# Mutating a nanobody against a DNA-entry nuclease

The target is a DNA-entry nuclease from Bacillaceae, possibly just one domain of it: MNEPLQELLTEHIPIQYYDNGWMMYHPYFHPNHMKKYSDSDCEYLCKYYEIDGVELMSLALGRPPKSIVQKIHILKKNNLYEHYKNLNKHWL

The starting nanobody, numbered sequentially along its chain: QVQLVESGGGLVQAGGSLRLSCAASGRPLIGFAVGWFRQAQGKEREFVATIIFFNGSTYYTNSVKGRFTISRDDATNTVYLQMNSLKPEDTAIYYCAAGPLSPDLDFTNEKDYNYWGQGTQVTVSS

In silico complex, binder last:
């Protein structure tokens, strides 16, 4: 049995991509789009962004890749990126 | 870098129940699909159930639908398999597995899972 996630999850709603390969908003893959990031979301994001990359992080947090990158930028600008990255434990 | 440890296996009479646990360490499982596979003596390992974290979707092989329930507890980084109405044909070594999410993930294909536990024996007697 071969059941890729996209075939199980859509009723023929196609996945669309920007030219750089990032997925555009898709209601199944990005259920948290436009919702506030919790402290747990920020900790996970900052700890694993460099390890996982934007595409895996997008799926893990349920938010489009553009939202992930924009949040990273904001956290760095506000001097919060290293704070969250160095928290000892905060599991979702 | 993810270590998975199963527990909860044992001997049980037909019609009974068991709850398997898969405790993960190293990092949170949020970015992974987590599933259970089983291997009966002399047979190939087969898919049993999986949970997809970001929307909570669960999938089961047909022979366990209605009897088995997969769940997770993010606070303890643990995935459970509640097995009810057990039958002798459920006898197998049960393995927990985790694989990184992607749109192309085939949750029934063991090759899409990167991390595996040691397995726990479940034996169902008549």
């Amino acid at each position: 049995m071969n059941e890729p996630l996209q075939e199980l999850l859509t009723e023929h709603i196609p996945i669309q991509y920007y030219d750089n390969g990032w997925m555009m908003y898709h209601p199944y893959f990005h259920p948290n789009h436009m919702k506030k990031y919790s402290d747990s979301d920020c900790e996970y994001l900052c700890k694993y962004y460099e390890i996982d990359g934007v595409e895996l992080m997008s799926l893990a947090l349920g938010r489009p890749p553009k939202s992930i990158v924009q949040k990273i930028h904001i956290l760095k600008k506000n001097n919060l990126y290293e704070h969250y990255k160095n928290l000892n434990k905060h599991w979702l | 870098q993810v270590q998975l440890v199963e527990s909860g296996g044992g001997l049980v009479q037909a019609g009974g129940s068991l709850r398997l646990s898969c405790a993960a360490s190293g990092r949170p499982l949020i970015g992974f699909a987590v599933g259970w596979f089983r291997q009966a003596q002399g047979k190939e390992r087969e898919f049993v159930a999986t949970i997809i974290f970001f929307n909570g979707s669960t999938y089961y092989t047909n022979s366990v639908k209605g009897r088995f329930t997969i769940s997770r507890d993010d606070a303890t980084n643990t995935v459970y398999l509640q097995m009810n109405s057990l039958k002798p044909e459920d006898t197998a070594i049960y393995y927990c597995a985790a694989g990184p999410l992607s749109p192309d993930l085939d949750f029934t294909n063991e090759k899409d899972y990167n991390y595996w536990g040691q397995g726990t024996q479940v034996t169902v007697s008549s």

The structures and effects on binding described here are a model's predictions, and none has been measured.

1. The first mutant is L105F/F107W, in CDR3. The nanobody's Leu105 rests against the target's Leu5 and shares a backbone hydrogen bond with it, while Phe107 lies against the target's Glu3 and Leu8. The pair comes out behind in the prediction, so the starting design remains the running best. Trp107 spreads onto the target's Pro4 and Leu5, but Phe105 keeps only the backbone bond. The binder's Ile52 and Leu101 also slip off target Leu5 and Leu59, respectively. The bigger rings may crowd their neighbors, though neither can be blamed individually.

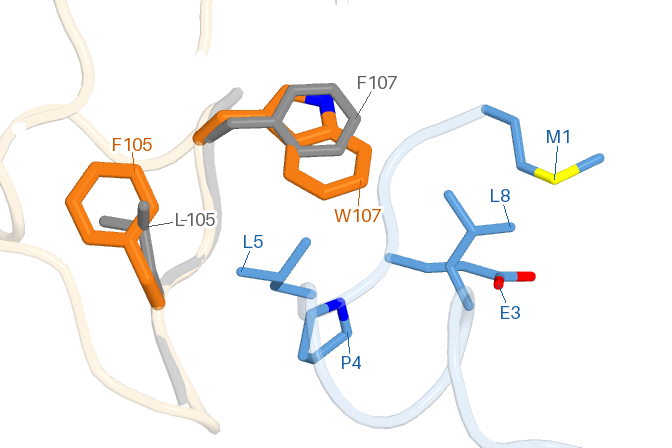
L105F/F107W near target Glu3, Pro4, Leu5 and Leu8, with old side chains in gray, new ones in orange and target residues in blue. In every panel, a dashed line is a polar contact in that particular model; a bond that most other predictions lack is treated as absent in the text.

2. P28Y changes a CDR1 proline that nestles among the target's Tyr44, Tyr48 and Trp91. In the prediction, this mutant comes out far behind, and the model cannot place it reliably on the target. Proline stiffens a loop and stacks well on aromatic faces, and tyrosine probably cannot reproduce that compact fit.

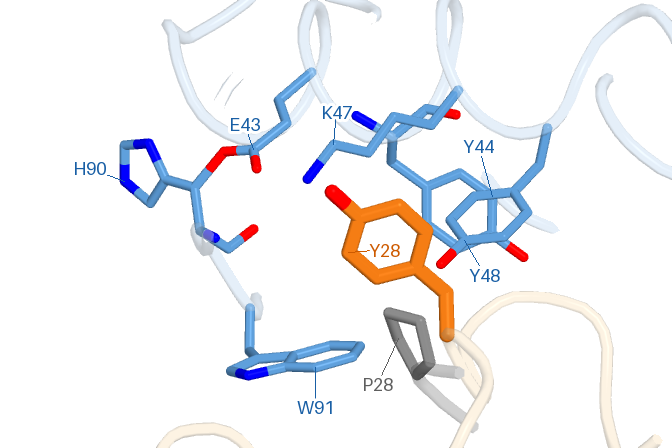
P28Y overlaid on the earlier design's pose, near target Tyr44, Tyr48 and Trp91.

3. G31P replaces a CDR1 glycine that only grazes the target's Tyr44, Leu56 and Ala60. It comes out ahead in the prediction and becomes the running best. Pro31 now sits against target Leu56, which the binder's Pro100 lets go. The binder's Ile30 also reaches target Trp91, and its Phe54 reaches target Leu59. Proline likely helps by adding nonpolar surface and steadying the loop.

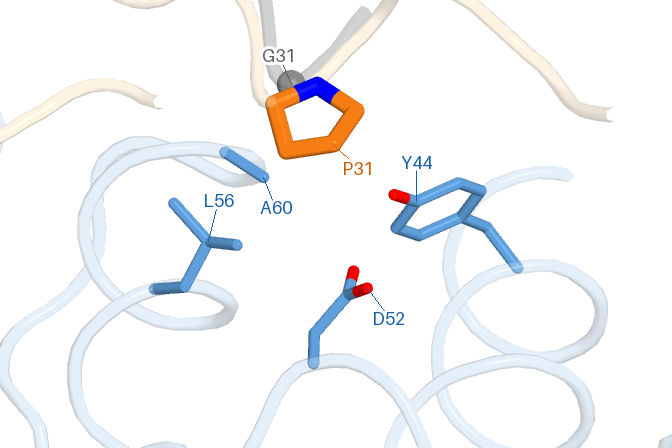
G31P with target Tyr44, Asp52, Leu56 and Ala60.

4. Next is P28A/Y59L. The binder's Pro28 occupies the target's aromatic cluster, while Tyr59 in CDR2 touches target Leu8 and hydrogen-bonds to target Tyr28. The prediction puts the pair far behind, with no dependable binding geometry. Alanine lacks proline's ring and leucine cannot make tyrosine's hydrogen bond, so either loss could be responsible.

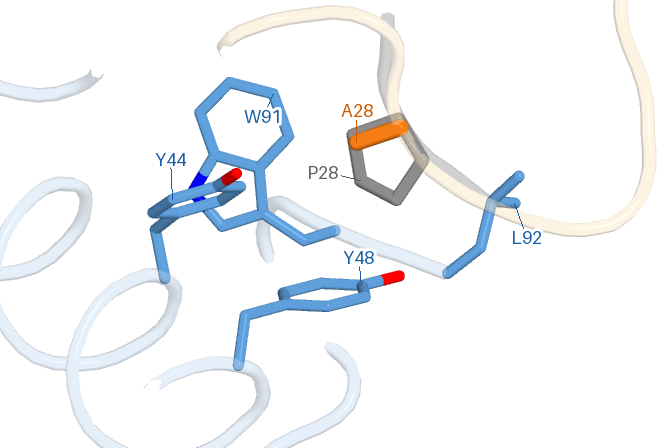
The P28A site with target Tyr44, Tyr48, Trp91 and Leu92.

5. D106S alters a CDR3 aspartate lying against the target's Asn2 and Pro4. This one comes out behind in the prediction. Ser106 hydrogen-bonds to the backbone of target Asn2, and the binder's Asn109 picks up that residue too, but the Pro4 contact disappears. A bond near a presumably mobile chain end may be worth less than the fit it replaces.

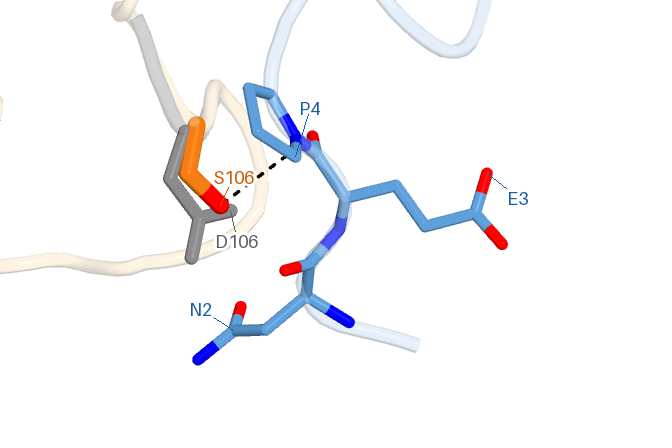
D106S beside target Asn2, Glu3 and Pro4.

6. S57N lengthens a CDR2 serine that just brushes the target's Tyr28. The mutant lands behind the running best in the prediction. Asn57 makes the same faint contact, so the interface offers no clear explanation.

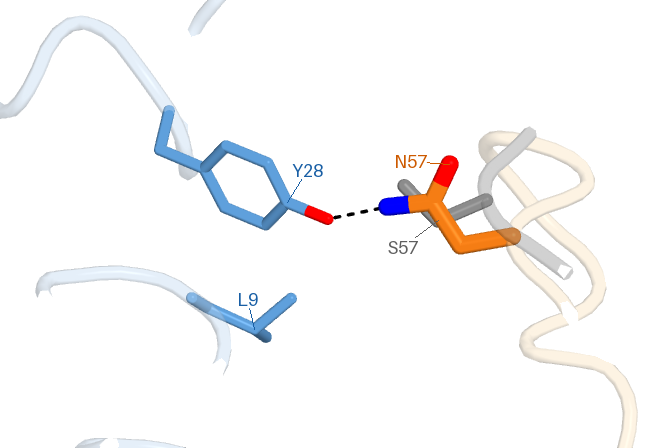
S57N near target Leu9 and Tyr28.

7. I30L/F54S touches both CDR1 and CDR2. The binder's Ile30 contacts target Tyr44, Ala60 and Trp91, and its Phe54 lies against target Tyr28, Phe29 and Leu59. Together the mutations come out ahead in the prediction, and both join Pro31 in the running best. Leu30 keeps isoleucine's partners, while Ser54 trades phenylalanine's for target Ala60. The binder's Tyr59 gains target Leu5, and its Pro100 returns to target Leu56. Removing a bulky ring may let the loops settle, or leucine may simply fit better, and this mutant cannot separate the two.

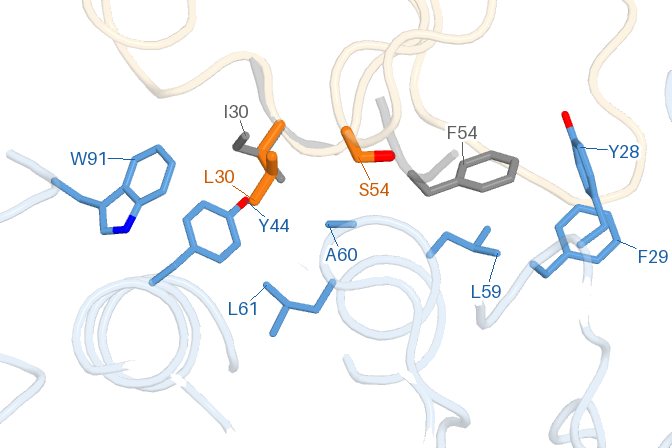
I30L/F54S with target Tyr28, Phe29, Tyr44, Leu59, Ala60 and Trp91.

8. L30W puts the largest side chain where the binder's Leu30 meets target Tyr44, Ala60 and Trp91. The prediction has it coming out behind. Trp30 retains the aromatic partners but loses Ala60, and the binder's Phe107 comes away from target Leu5. The site seems better suited to a medium-sized aliphatic group than to a broad, rigid ring.

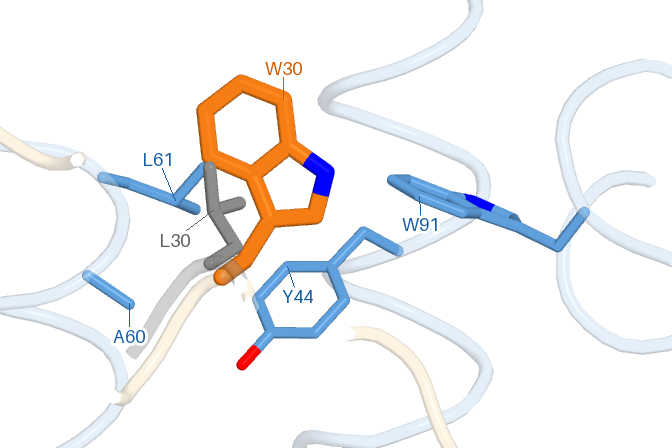
L30W among target Tyr44, Ala60, Leu61 and Trp91.

9. L101I moves the branch point of a CDR3 leucine that presses on the target's Leu59. It comes out behind in the prediction. Ile101 still reaches that residue, but the binder's Tyr59 and Phe107 both lose target Leu5. Since the two side chains are equally large and similarly greasy, shape is the likely cause, with branching next to the backbone perhaps shifting the loop.

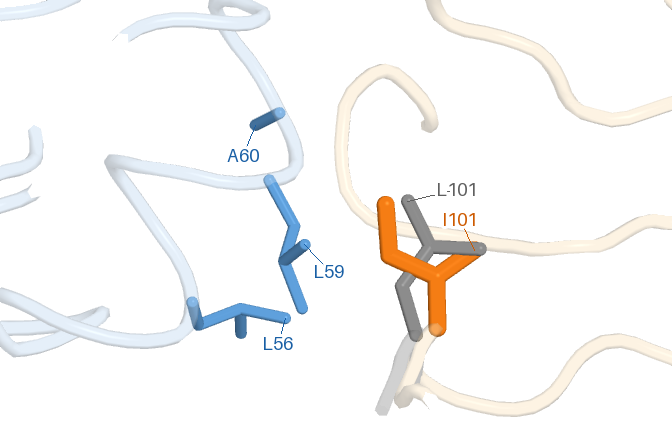
L101I with target Leu56, Leu59 and Ala60.

10. L30I/P31G restores the original CDR1 while keeping Ser54. Going in, the binder's Leu30 touches target Tyr44, Ala60 and Trp91, and Pro31 touches target Leu56. The reversal comes out far behind in the prediction. Ile30 misses Trp91, and Gly31 gives up Leu56 while forming a backbone hydrogen bond to target Tyr44. The binder's Tyr59 and Phe107 also lose target Leu5. This agrees with the earlier benefit of Pro31, although the change at position 30 may contribute.

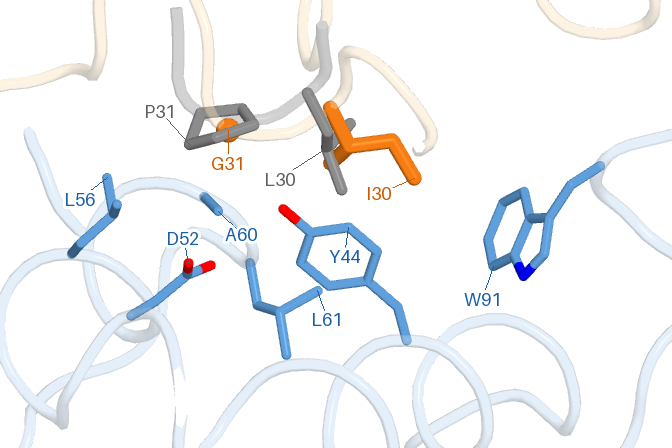
L30I/P31G with target Tyr44, Leu56, Ala60 and Trp91.

11. L101N swaps the binder leucine resting on target Leu59 for a polar residue of similar outline. In the prediction it finishes behind. Asn101 only skims the target's Gln6, Phe29 and Leu59, and the binder's Arg27 loses target Tyr48. New contacts form from the binder's Pro31, Pro103 and Phe107 to target Ala60, Ile15 and Gln6, respectively. They apparently do not make up for putting an amide on a nonpolar patch.

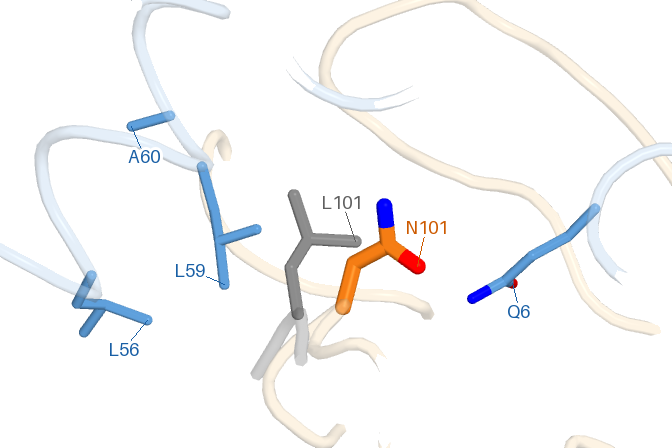
L101N near target Gln6, Leu56, Leu59 and Ala60.

12. R27N replaces a CDR1 arginine that forms a salt bridge with target Asp52, hydrogen-bonds to target Tyr44 and lies along target Tyr48. The mutant comes out far behind in the prediction, and its position on the target is uncertain. Asparagine is short and neutral, so it probably cannot provide either the reach or the charge this site calls for.

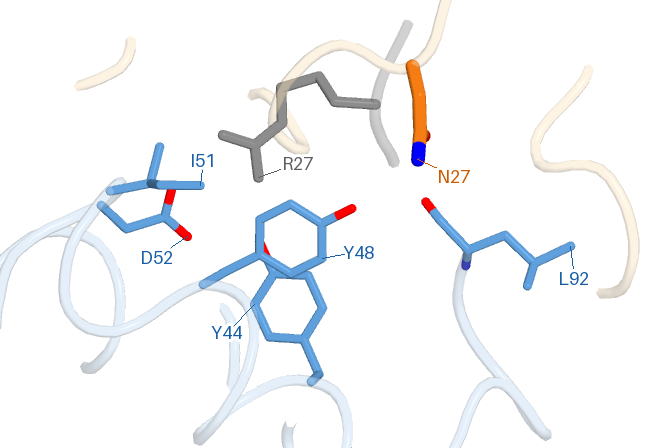
R27N superimposed on the earlier design's pose, with target Tyr44, Tyr48 and Asp52.

13. L101V shortens the binder's leucine at its contact with target Leu59. The prediction leaves it far behind. Val101 hardly reaches the target's Leu5, Leu56 and Leu59, and the neighboring Pro100 loses target Leu56. Valine combines isoleucine's early branching with a shorter reach, which may explain why it fares worse than even polar asparagine.

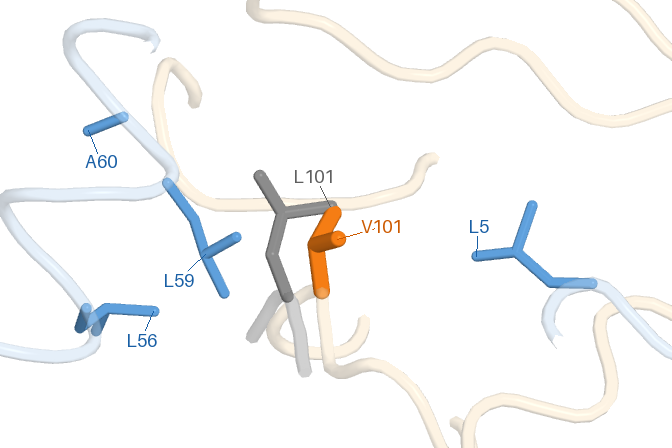
L101V with target Leu5, Leu56, Leu59 and Ala60.

14. R27T/P103Y changes the binder arginine that engages target Tyr44, Tyr48 and Asp52, along with a CDR3 proline touching target Met23. This pair comes out far behind in the prediction, without a trustworthy placement. Threonine, like asparagine, cannot form the salt bridge. That could account for the whole result, so we learn little about Tyr103.

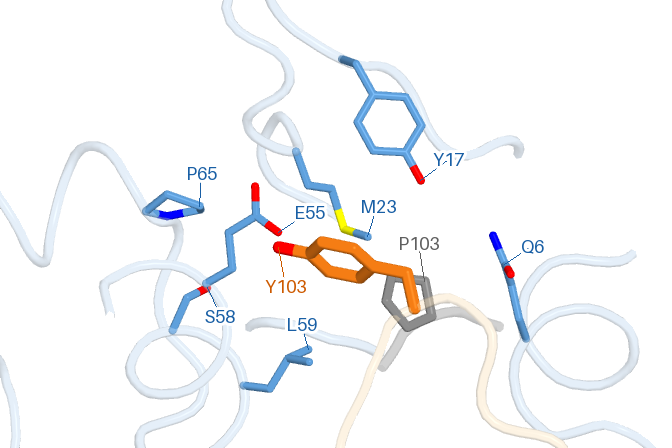
The P103Y site with target Gln6, Tyr17, Met23 and Leu59.

15. F107Y adds a hydroxyl to the CDR3 phenylalanine now lying on target Leu5 and Leu8. It comes out ahead in the prediction and is carried into the running best. Tyr107 leaves both leucines and makes only glancing contact with target Gln6. A hydroxyl could make an exposed ring more comfortable in water, but the contacts themselves do not explain the gain.

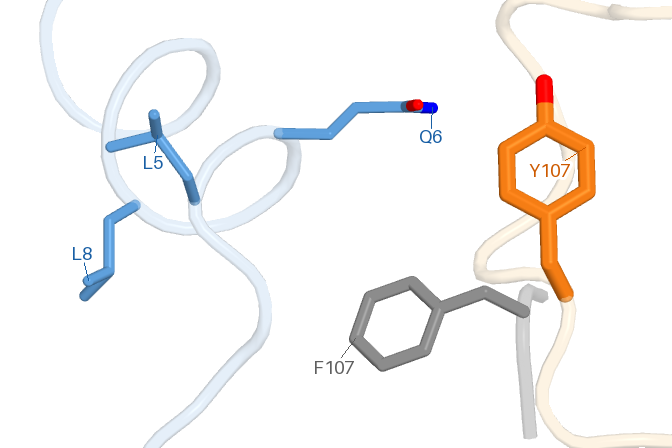
F107Y near target Leu5, Gln6 and Leu8.

16. P28L/Y107Q replaces the binder proline among target Tyr44, Tyr48 and Trp91, plus the tyrosine that brushes target Gln6. The predicted result is far behind, and the model finds no convincing arrangement for the complex. Every mutant lacking Pro28 has gone this way, which points to the missing proline, though Gln107 may share the blame.

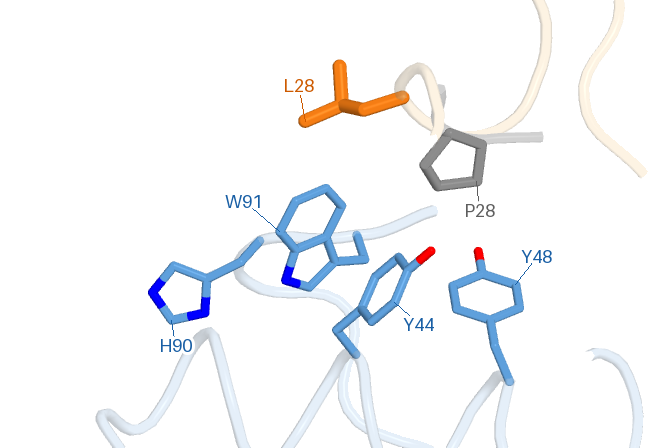
The P28L site with target Tyr44, Tyr48, His90 and Trp91.

17. L101Y puts an aromatic ring in place of the binder leucine against target Leu59. It comes out behind in the prediction. Tyr101 keeps that contact and adds target Phe29, while the binder's Ser57 and Tyr59 gain hydrogen bonds to target Tyr28 and Gln6, respectively. These additions do not explain the decline, but together with the other mutants here, the result suggests a preference for leucine's particular shape.

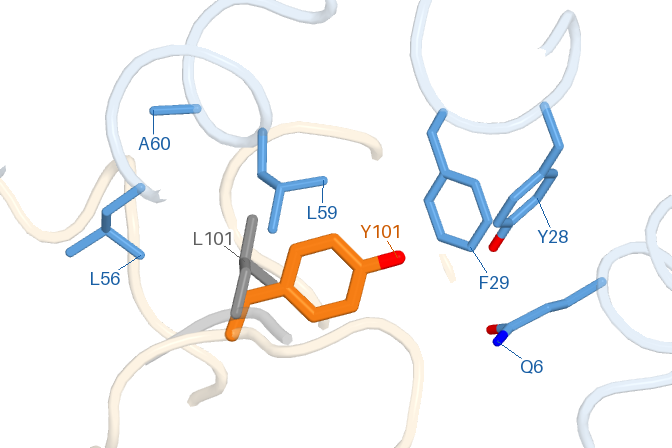
L101Y with target Gln6, Tyr28, Phe29 and Leu59.

The overall best is mutant 15, which carries I30L/G31P/F54S/F107Y. It comes out far ahead of the starting design in the prediction, and its interface is modelled with confidence.

Its sequence is: QVQLVESGGGLVQAGGSLRLSCAASGRPLLPFAVGWFRQAQGKEREFVATIIFSNGSTYYTNSVKGRFTISRDDATNTVYLQMNSLKPEDTAIYYCAAGPLSPDLDYTNEKDYNYWGQGTQVTVSS

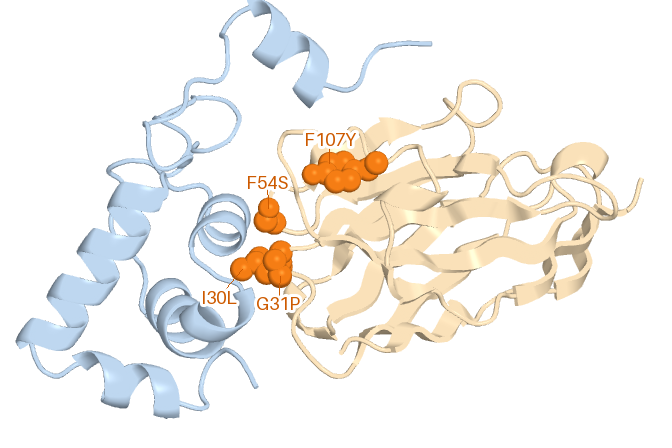
The final complex, with the target in pale blue, the nanobody in pale orange and side chains that differ from the start as orange spheres.

For this target, the predictions favor a firm CDR1 grip on the aromatic cluster of Tyr44, Tyr48 and Trp91. The binder's Arg27 supplies a long, positive side chain that reaches target Asp52, and Pro28 supplies a compact ring. Leu30 adds a medium-sized nonpolar group that also touches target Ala60.

Beside that cluster, the target's Leu56 and Leu59 appear to want closely fitted nonpolar partners, with binder Pro31 and Pro100 on the former and Leu101 on the latter. The binder's Pro103 covers target Met23 and Phe29, and its Tyr59 meets target Leu5. Tyrosine is preferred to phenylalanine at binder position 107, and a small serine works at 54, at least alongside Leu30.

The predictions argue against replacing the binder's Arg27 or Pro28, returning to glycine at 31, putting tryptophan at 30, or making 101 shorter, polar, aromatic or branched next to the backbone. They also favor leaving Ser57 and Asp106 alone and avoiding larger rings at 105 and 107 together. An added contact or hydrogen bond is not enough to justify a mutation here, since several mutants gain them and still come out behind in the prediction.